The site on RPR2 from Hepatospora eriocheir poses a problem of mixed chemistry. Its strands expose aromatic and aliphatic side chains, bordered by lysine, arginine and asparagine, so a binder has to cover an oily surface while accommodating its polar rim. The starting design is a helical minibinder of 81 residues. All structures here are computed, and every verdict on binding comes from calculation rather than experiment.

Target sequence: MKKNNISVLEQINYLYKLAIKFPENKSFIKKIVNLTNHNQIKLGKLKRTICFKCNKVLILNKNLLMNYIKKESGFGLSRKCTECQSEKFYVFRNKK

Starting binder sequence: NHHSSPEESAELIEMIIQLLRLLFDLGLLPSKVKNELVRIVRERFSRGESVDRIIEAVIRILKEESPDVAQVFERAVQQMQ

Here is the predicted structure of the unmutated complex.
């Protein structure tokens, strides 16, 4: 017999796959958030693949745009959700 | 400047490696592919291969994994130069 309960991490992975397959149903991402908060789980790198304003997985060239950016402090990429226009910048130190 | 110094070439290579690591960190590139590409960039640069040829090799490999990721990388390196 397997463990008494399905692992919370396995539930999160399943919900994530459902959110990709059914992007209009925002409940899957909302449920992931509830599970992580209730169980004090860190999503790690998975967190950067989700727009928490739209409750959707970010998929390149569908609802995610990535562009090169140059700033005084360095260079990198902008990550933009096309649904809510939320944008985040990931910049590495520039040569000058 | 098409007369890049060794320091300028090394800086571009470091920027390319950082870009590949960022693509991995953002979930756009599997770790195996990121590690392979970083290794290729370093090895070919150490052998004296031009930055342009190294970029072309990286783009070819990225296209096999994801044309969308390859496009992001290609546009980024065009802006770096």
């Amino acid at each position: 017999m397997k463990k008494n309960n399905i692992s919370v991490l396995e539930q999160i992975n399943y919900l994530y796959k459902l959110a990709i397959k059914f992007p209009e149903n925002k409940s899957f991402i909302k449920k992931i958030v509830n599970l992580t908060n209730h169980n004090q789980i860190k999503l790690g790198k998975l967190k950067r693949t989700i727009c928490f304003k739209c409750n959707k997985v970010l998929i390149l060239n569908k609802n995610l745009l990535m562009n090169y950016i140059k700033k005084e402090s360095g260079f990198g990429l902008s990550r933009k959700c096309t649904e809510c226009q939320s944008e985040k910048f990931y910049v590495f130190r520039n040569k000058k | 400047n098409h007369h890049s110094s060794p320091e300028e070439s090394a800086e571009l290579i470091e920027m390319i490696i950082q870009l590949l690591r960022l693509l991995f960190d953002l979930g756009l590139l599997p770790s195996k592919v990121k590690n392979e590409l970083v290794r290729i960039v370093r090895e070919r640069f150490s052998r004296g291969e031009s930055v342009d040829r190294i970029i072309e090799a990286v783009i070819r490999i990225l296209k096999e994994e994801s044309p969308d990721v390859a496009q992001v990388f290609e546009r980024a390196v065009q802006q770096m130069q």

At the start, the binder's first helix lies against target Phe75, Leu77, Tyr90 and Phe92, and its fourth helix against target Leu60, Asn61, Met66 and Tyr68. Every edit is made in the binder, and each trial is compared with the parent, the best design up to that point.

## Trial 1: position 25

The edit is aspartate 25 to asparagine, in the first helix, where the aspartate grazes target Arg48. Predicted binding is about the same, and the parent stays. The asparagine rests against target Lys45. The negative charge seems to contribute little here, despite its basic neighbors.

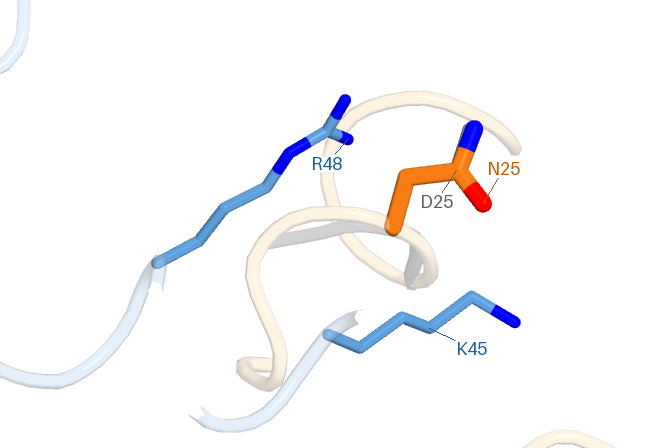
Aspartate 25 to asparagine near target Lys45 and Arg48, with the old side chain gray, the new one orange and target residues blue. These views use one predicted model apiece and draw its polar contacts as dashes; the text goes by what most predictions agree on, which may be fewer bonds.

## Trial 2: position 27

Glycine 27 to methionine alters the loop after the first helix, where the glycine only brushes target Thr49. Predicted binding is stronger, and this design becomes the parent. The methionine reaches target Leu60 and Met66, while binder Leu28 shifts from Met66 to target Lys45. A flexible nonpolar side chain probably covers oily surface that glycine leaves open.

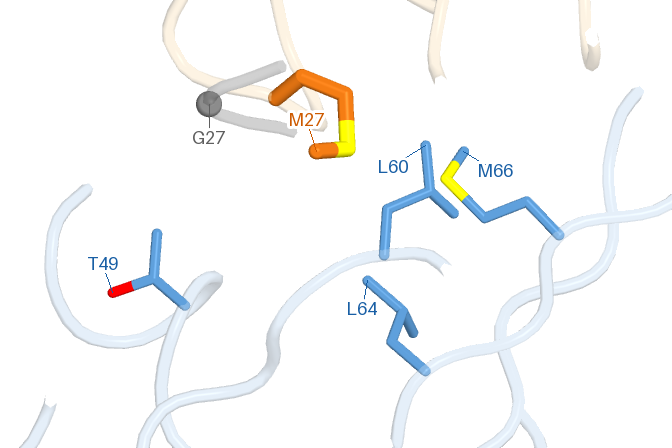
Glycine 27 to methionine, with target Thr49, Leu60, Leu64 and Met66.

## Trial 3: position 76

Alanine 76 to glutamate changes a fourth-helix residue that sits against target Tyr68. The result is much weaker predicted binding, and the edit is dropped. No reliable bound arrangement emerges, so there are no new contacts to read. A larger, charged side chain plausibly fits poorly where a methyl group meets the ring.

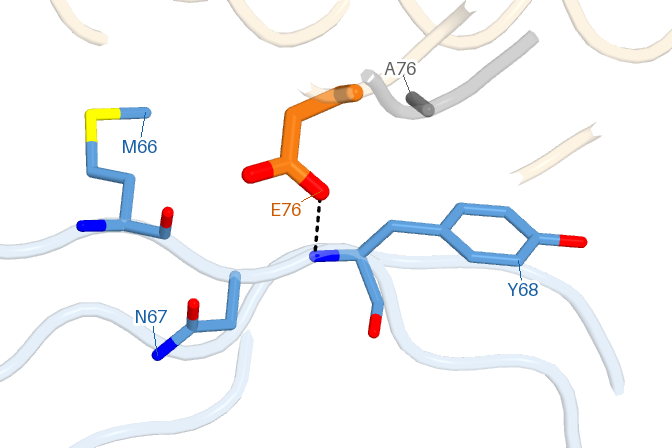
Alanine 76 to glutamate, with target Met66, Asn67 and Tyr68.

## Trial 4: position 22

The edit is leucine 22 to tyrosine. This first-helix leucine nestles among target Gly76, Leu77, Tyr90 and Phe92. Predicted binding is far weaker, so the leucine stays. Tyrosine still meets Leu77, Tyr90 and Phe92, but binder Gln18, Leu23 and Leu26 lose their respective contacts with Phe92, Leu77 and Tyr90. The larger ring may prop the helix away from the strands.

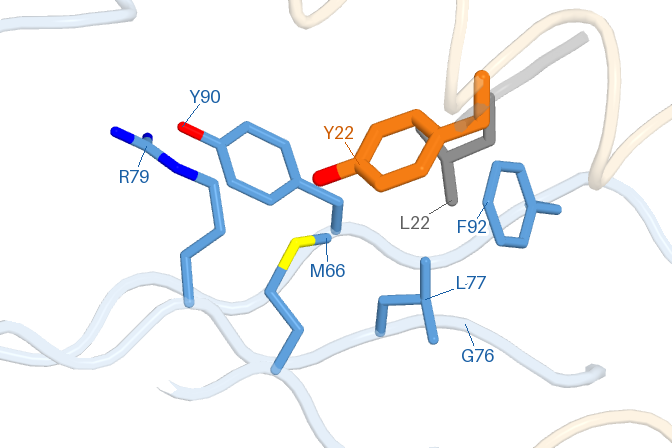
Leucine 22 to tyrosine, with target Leu77, Tyr90, Phe92 and nearby residues.

## Trial 5: positions 15, 19 and 26

Methionine 15 to valine, leucine 19 to lysine and leucine 26 to aspartate all fall along the first helix. The old residues touch target Phe75, Leu77, and Met66 with Tyr90, respectively. Predicted binding weakens sharply, and the parent is kept. The binder cannot be placed on the target with confidence. Putting charges on an oily face is a likely cause, though the edits cannot be judged separately.

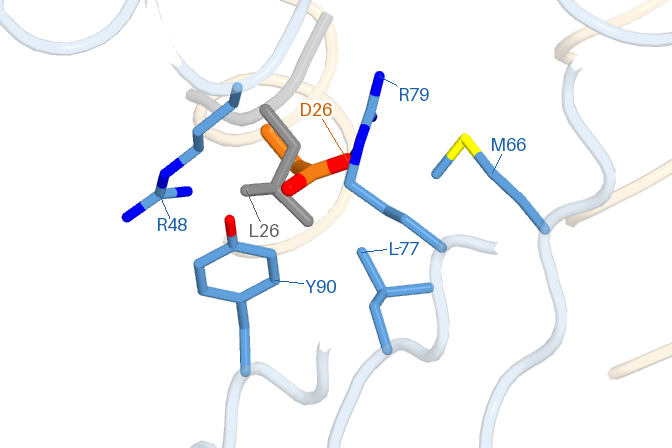
Leucine 26 to aspartate, with target Met66, Tyr90 and nearby residues.

## Trial 6: position 18

Glutamine 18 to glycine removes a first-helix side chain that lies against target Phe75 and Phe92. This design is predicted to bind more strongly and becomes the parent. Glycine only skims Phe92, but binder Met15 now reaches target Tyr68 and Phe92, and binder Glu11 forms a salt bridge with target Arg93. Although glycine usually destabilizes a helix, the space it frees may let its neighbors settle closer to the target.

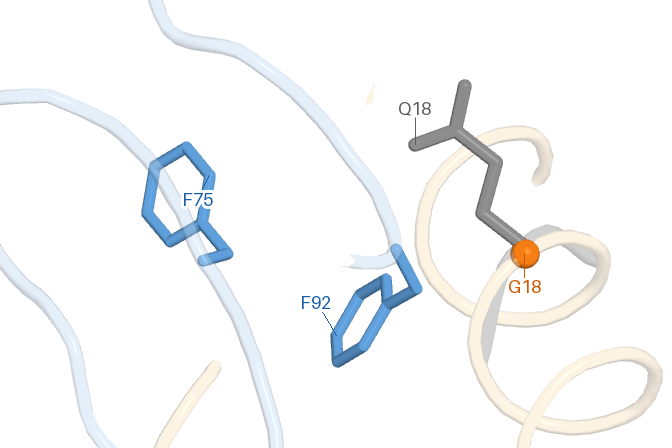
Glutamine 18 to glycine, with target Phe75 and Phe92.

## Trial 7: position 68

The edit is aspartate 68 to asparagine, in the fourth helix. The aspartate contacts target Leu60 and hydrogen-bonds to target Asn61. Predicted binding is essentially unchanged, and the parent stands. Asparagine keeps both interactions, suggesting that shape and hydrogen bonding matter more here than charge.

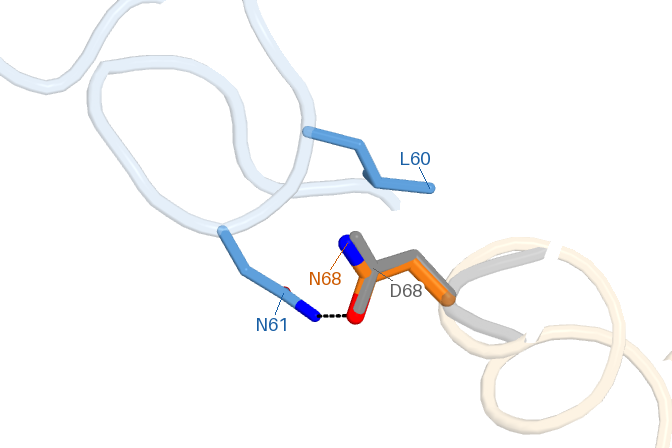
Aspartate 68 to asparagine, with target Leu60 and Asn61.

## Trial 8: positions 11, 22 and 68

This trial combines glutamate 11 to aspartate, leucine 22 to glycine and aspartate 68 to serine. In the parent, the glutamate pairs with target Arg93, the leucine meets target Leu77, Tyr90 and Phe92, and the aspartate sits by target Leu60 and bonds to Asn61. Predicted binding is much weaker, and none of the edits is kept. Asp11 loses the salt bridge, Gly22 retains only a faint touch on Phe92, and Ser68 loses the hydrogen bond. Each shorter residue gives something up, so the cost may be shared.

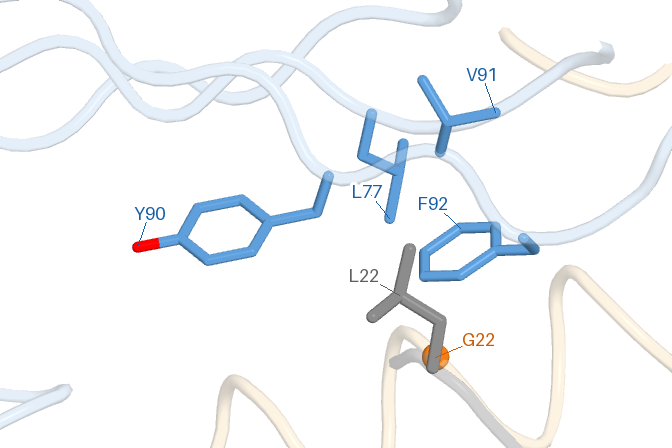
Leucine 22 to glycine, with target Leu77, Tyr90, Val91 and Phe92.

## Trial 9: position 25

Aspartate 25 to asparagine is tried on the current parent, where the aspartate makes a salt bridge and a backbone hydrogen bond with target Arg48. Predicted binding hardly moves, and the parent stays. Asparagine still hydrogen-bonds to Arg48, which may make up for the lost ion pair. Salt bridges exposed to water often contribute little.

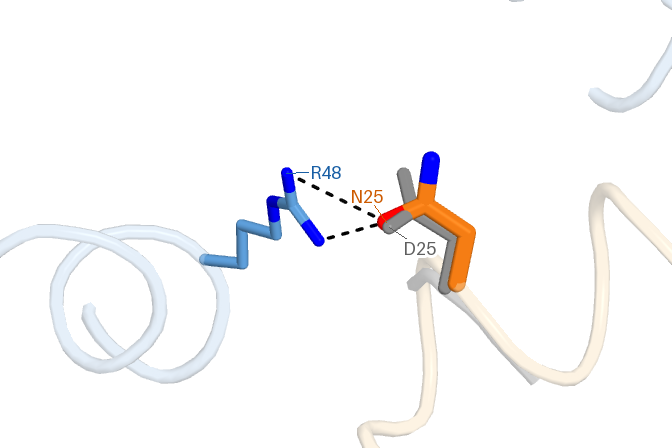
Aspartate 25 to asparagine, with target Arg48.

## Trial 10: positions 19, 28 and 72

The edits are leucine 19 to arginine, leucine 28 to glutamate and valine 72 to tryptophan. Leu19 touches target Leu77 and Phe92, the loop residue Leu28 touches target Lys45, Leu46 and Thr49, and Val72 in the fourth helix touches target Leu60 and Met66. Predicted binding is far weaker, and the set is discarded. The modelled complex is too uncertain to interpret. The new charges, the bulky indole or both could disrupt the nonpolar fit.

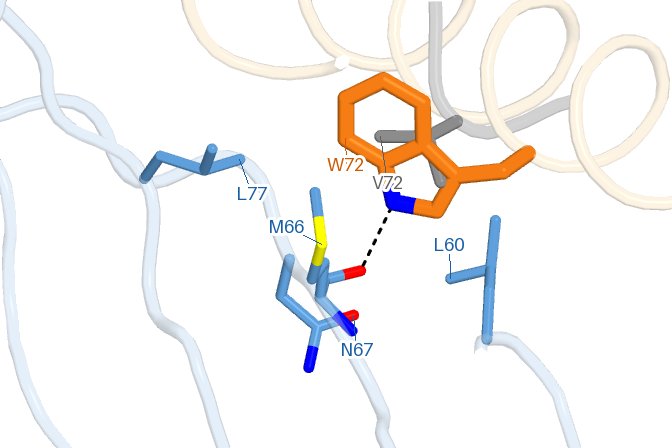
Valine 72 to tryptophan, with target Leu60, Met66, Asn67 and Leu77.

## Trial 11: positions 15, 19 and 75

Methionine 15 to leucine and leucine 19 to tryptophan accompany arginine 75 to threonine in the fourth helix. The methionine spans target Tyr68, Phe75, Phe92 and Arg93, the leucine meets target Leu77 and Phe92, and the arginine brushes target Met66 and Asn67. The combination gives much weaker predicted binding and is dropped.

Trp19 adds contact with target Tyr68 and a hydrogen bond to the backbone of target Gly76. However, Leu15 misses Arg93 and Thr75 has no lasting contact. Binder Glu11 also loses its salt bridge, Gln71 its hydrogen bond to target Asn61, and Ala76 its contact with Tyr68. The tryptophan may gain its contacts by displacing others, though it is not tested alone.

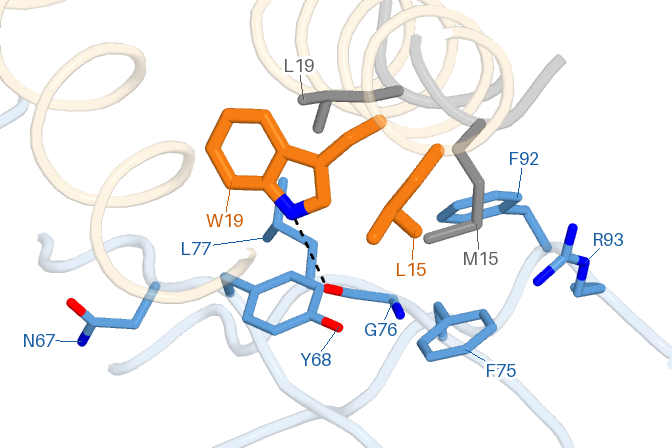
Methionine 15 to leucine and leucine 19 to tryptophan, with target Tyr68, Phe75, Gly76, Leu77, Phe92 and Arg93 among the residues drawn.

## Trial 12: positions 26, 68 and 76

The edits are leucine 26 to valine, aspartate 68 to glutamate and alanine 76 to leucine. The old residues touch target Met66 and Tyr90, Leu60 and Asn61, and Tyr68, respectively. Predicted binding falls steeply, and the parent remains. Val26 keeps the same partners and Leu76 extends to target Asn67 and Leu77, but binder Glu68 and Gln71 no longer hydrogen-bond to Asn61. The larger residues may shift the fourth helix, a change that new hydrogen bonds from binder Gln79 apparently cannot offset.

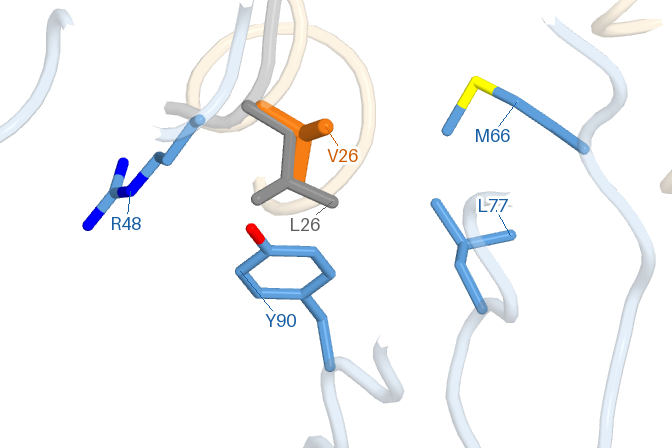
Leucine 26 to valine, with target Arg48, Met66, Leu77 and Tyr90.

## Trial 13: position 19

Leucine 19 to asparagine changes the residue lying against target Leu77 and Phe92. Predicted binding is much weaker, so leucine is retained. Asparagine touches only Phe92, and binder Met15 loses that ring. Because the two side chains are similar in size, the likely problem is a polar amide among oily neighbors.

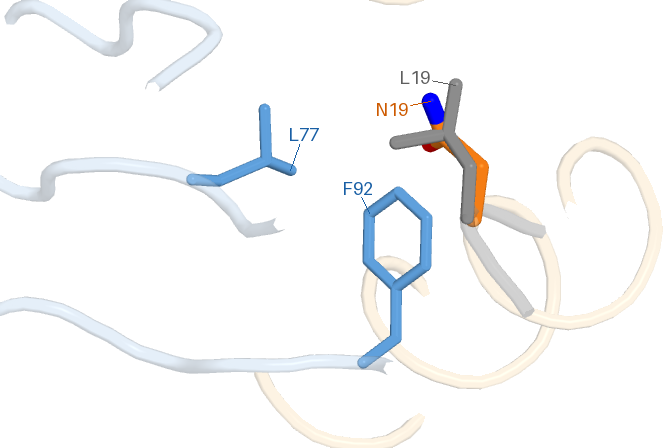
Leucine 19 to asparagine, with target Leu77 and Phe92.

## Trial 14: position 35

The edit is asparagine 35 to arginine, at a second-helix position with no lasting target contact. There is no appreciable change in predicted binding, and the parent is kept. Arginine also stays clear of the target, which probably explains why its charge makes little difference.

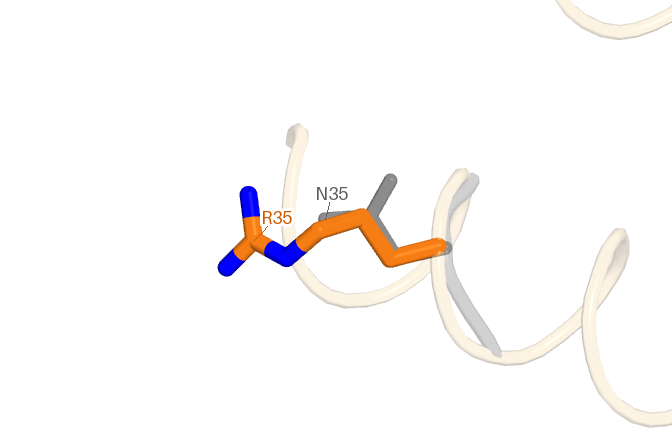
Asparagine 35 to arginine, with no target residue close enough to be drawn.

## Trial 15: positions 24, 25 and 45

Phenylalanine 24 to tyrosine and aspartate 25 to asparagine, in the first helix, join phenylalanine 45 to histidine in the second. Neither phenylalanine has a steady target contact, while the aspartate has its salt bridge and backbone hydrogen bond with target Arg48. Predicted binding is stronger, and all three edits pass into the new parent.

Tyr24 lightly touches target Lys45, Asn25 hydrogen-bonds to Lys45 while keeping the backbone bond to Arg48, and His45 stays off the interface. Binder Met27 moves from target Leu60 and Met66 to Lys45 and Leu46, and binder Glu14 gains contact with target Arg93. The loop may be better seated against the target's helix. Since Asn25 alone makes little difference, the gain probably needs at least one of the other edits.

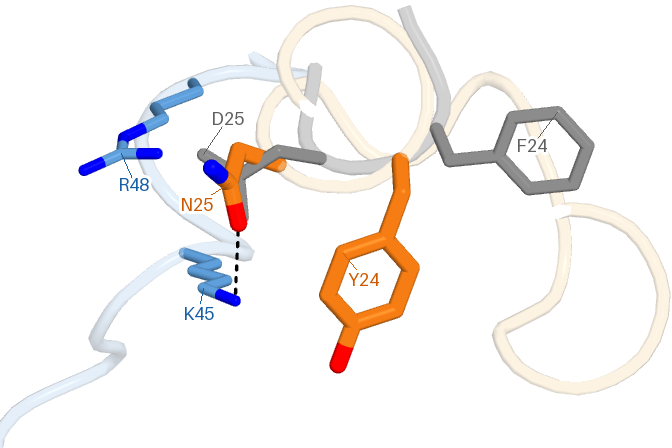
Aspartate 25 to asparagine and phenylalanine 24 to tyrosine, with target Lys45 and Arg48.

## Trial 16: positions 11, 71 and 80

The edits are glutamate 11 to alanine, glutamine 71 to asparagine and methionine 80 to glycine. The glutamate pairs with target Arg93, while in the fourth helix the glutamine bonds to target Asn61 and the methionine covers target Tyr68 and Phe92. Far weaker predicted binding leaves the parent in place. Ala11 and Asn71 make no steady contact, and Gly80 only grazes Tyr68. Lost reach at both the polar rim and the aromatic patch is a plausible cause, with each edit's share unknown.

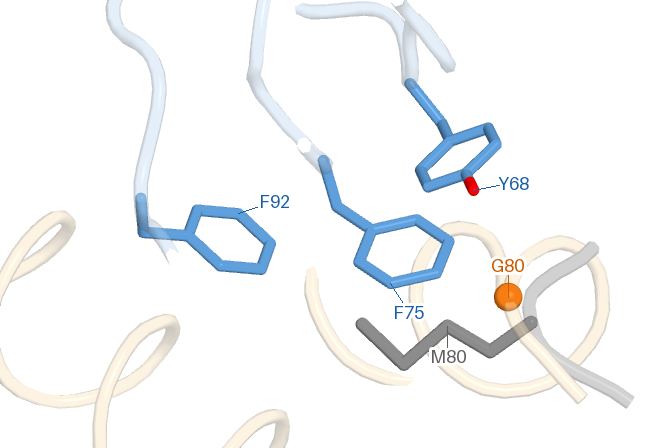
Methionine 80 to glycine, with target Tyr68, Phe75 and Phe92.

## Trial 17: position 18

Glycine 18 to phenylalanine puts a ring where the parent just skims target Phe92. Predicted binding is much weaker, and glycine stays. The ring meets target Phe75 and Phe92, but binder Glu11 and Glu14 lose target Arg93, and binder Met15 loses Phe92. The pattern resembles that of the original glutamine, suggesting that bulk here, polar or aromatic, obstructs the neighboring contacts.

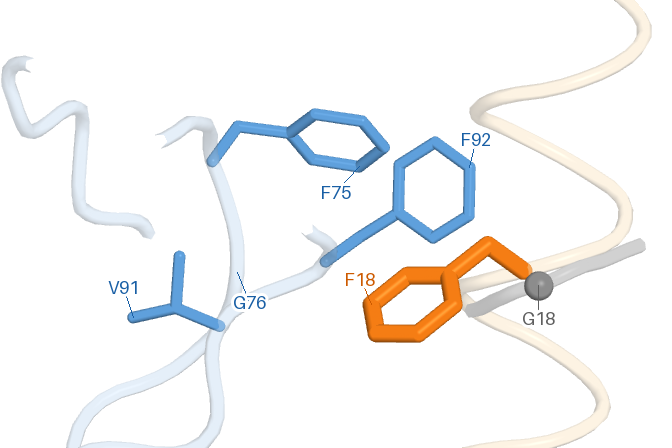
Glycine 18 to phenylalanine, with target Phe75, Gly76, Val91 and Phe92.

## Trial 18: positions 14, 22 and 71

This trial combines glutamate 14 to aspartate, leucine 22 to phenylalanine and glutamine 71 to glutamate. The old residues respectively lie against target Arg93, sit among target Leu77, Tyr90 and Phe92, and hydrogen-bond to target Asn61. Predicted binding weakens greatly, and the edits are dropped. Asp14 scarcely reaches Arg93, while Phe22 and Glu71 keep their partners. Binder Met15, Leu26 and Val72 lose Phe92, Tyr90 and Leu77, respectively. Leu26 also loses Tyr90 with tyrosine at 22, so crowding by the ring is a reasonable suspect, though it is not isolated here.

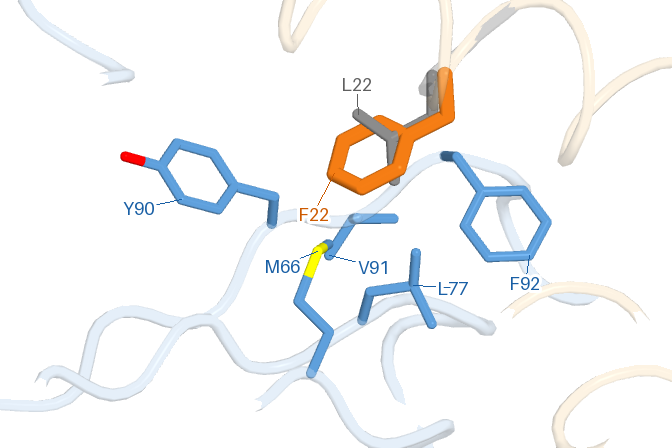
Leucine 22 to phenylalanine, with target Leu77, Tyr90, Phe92 and nearby residues.

## The final design

The best design comes from trial 15. It carries Gly18, Tyr24, Asn25, Met27 and His45, has a confidently modelled interface, and is predicted to bind far more strongly than the start.

Final binder sequence: NHHSSPEESAELIEMIIGLLRLLYNLMLLPSKVKNELVRIVRERHSRGESVDRIIEAVIRILKEESPDVAQVFERAVQQMQ

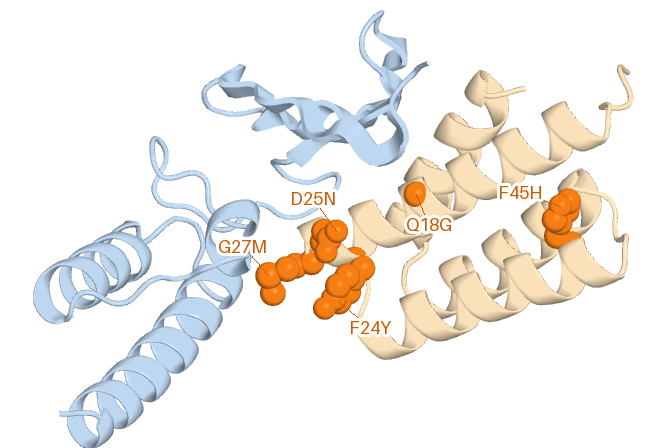
The whole final complex, with the target pale blue, the binder pale orange and the side chains that differ from the start as orange spheres.

## What this target wants from a binder

The predictions favor a closely fitted nonpolar face, with binder Met15, Leu19 and Leu22 over target Phe75, Leu77, Tyr90 and Phe92. Single edits support leucine over asparagine at 19, leucine over tyrosine at 22, and glycine over glutamine or phenylalanine at 18. Methionine is preferred to glycine at 27, where it ends up against target Lys45, Leu46 and Thr49. Binder Leu26, Leu28, Val72, Ala76 and Met80 extend the nonpolar cover, including target Met66 and Tyr68, although only Ala76 is tested alone.

At the rim, the favored design pairs binder Glu11 with target Arg93, binder Asp68 and Gln71 with target Asn61, and binder Asn25 with target Lys45 and Arg48. Aspartate and asparagine perform alike at 25 and 68, so hydrogen bonding appears to matter more than charge at those positions.

The predictions argue against charged or polar groups on the oily face and against bulky rings at 18 and 22. Less directly, they disfavor shortening the side chains that reach the rim. Extra contacts from a larger residue are worth little when its neighbors lose theirs.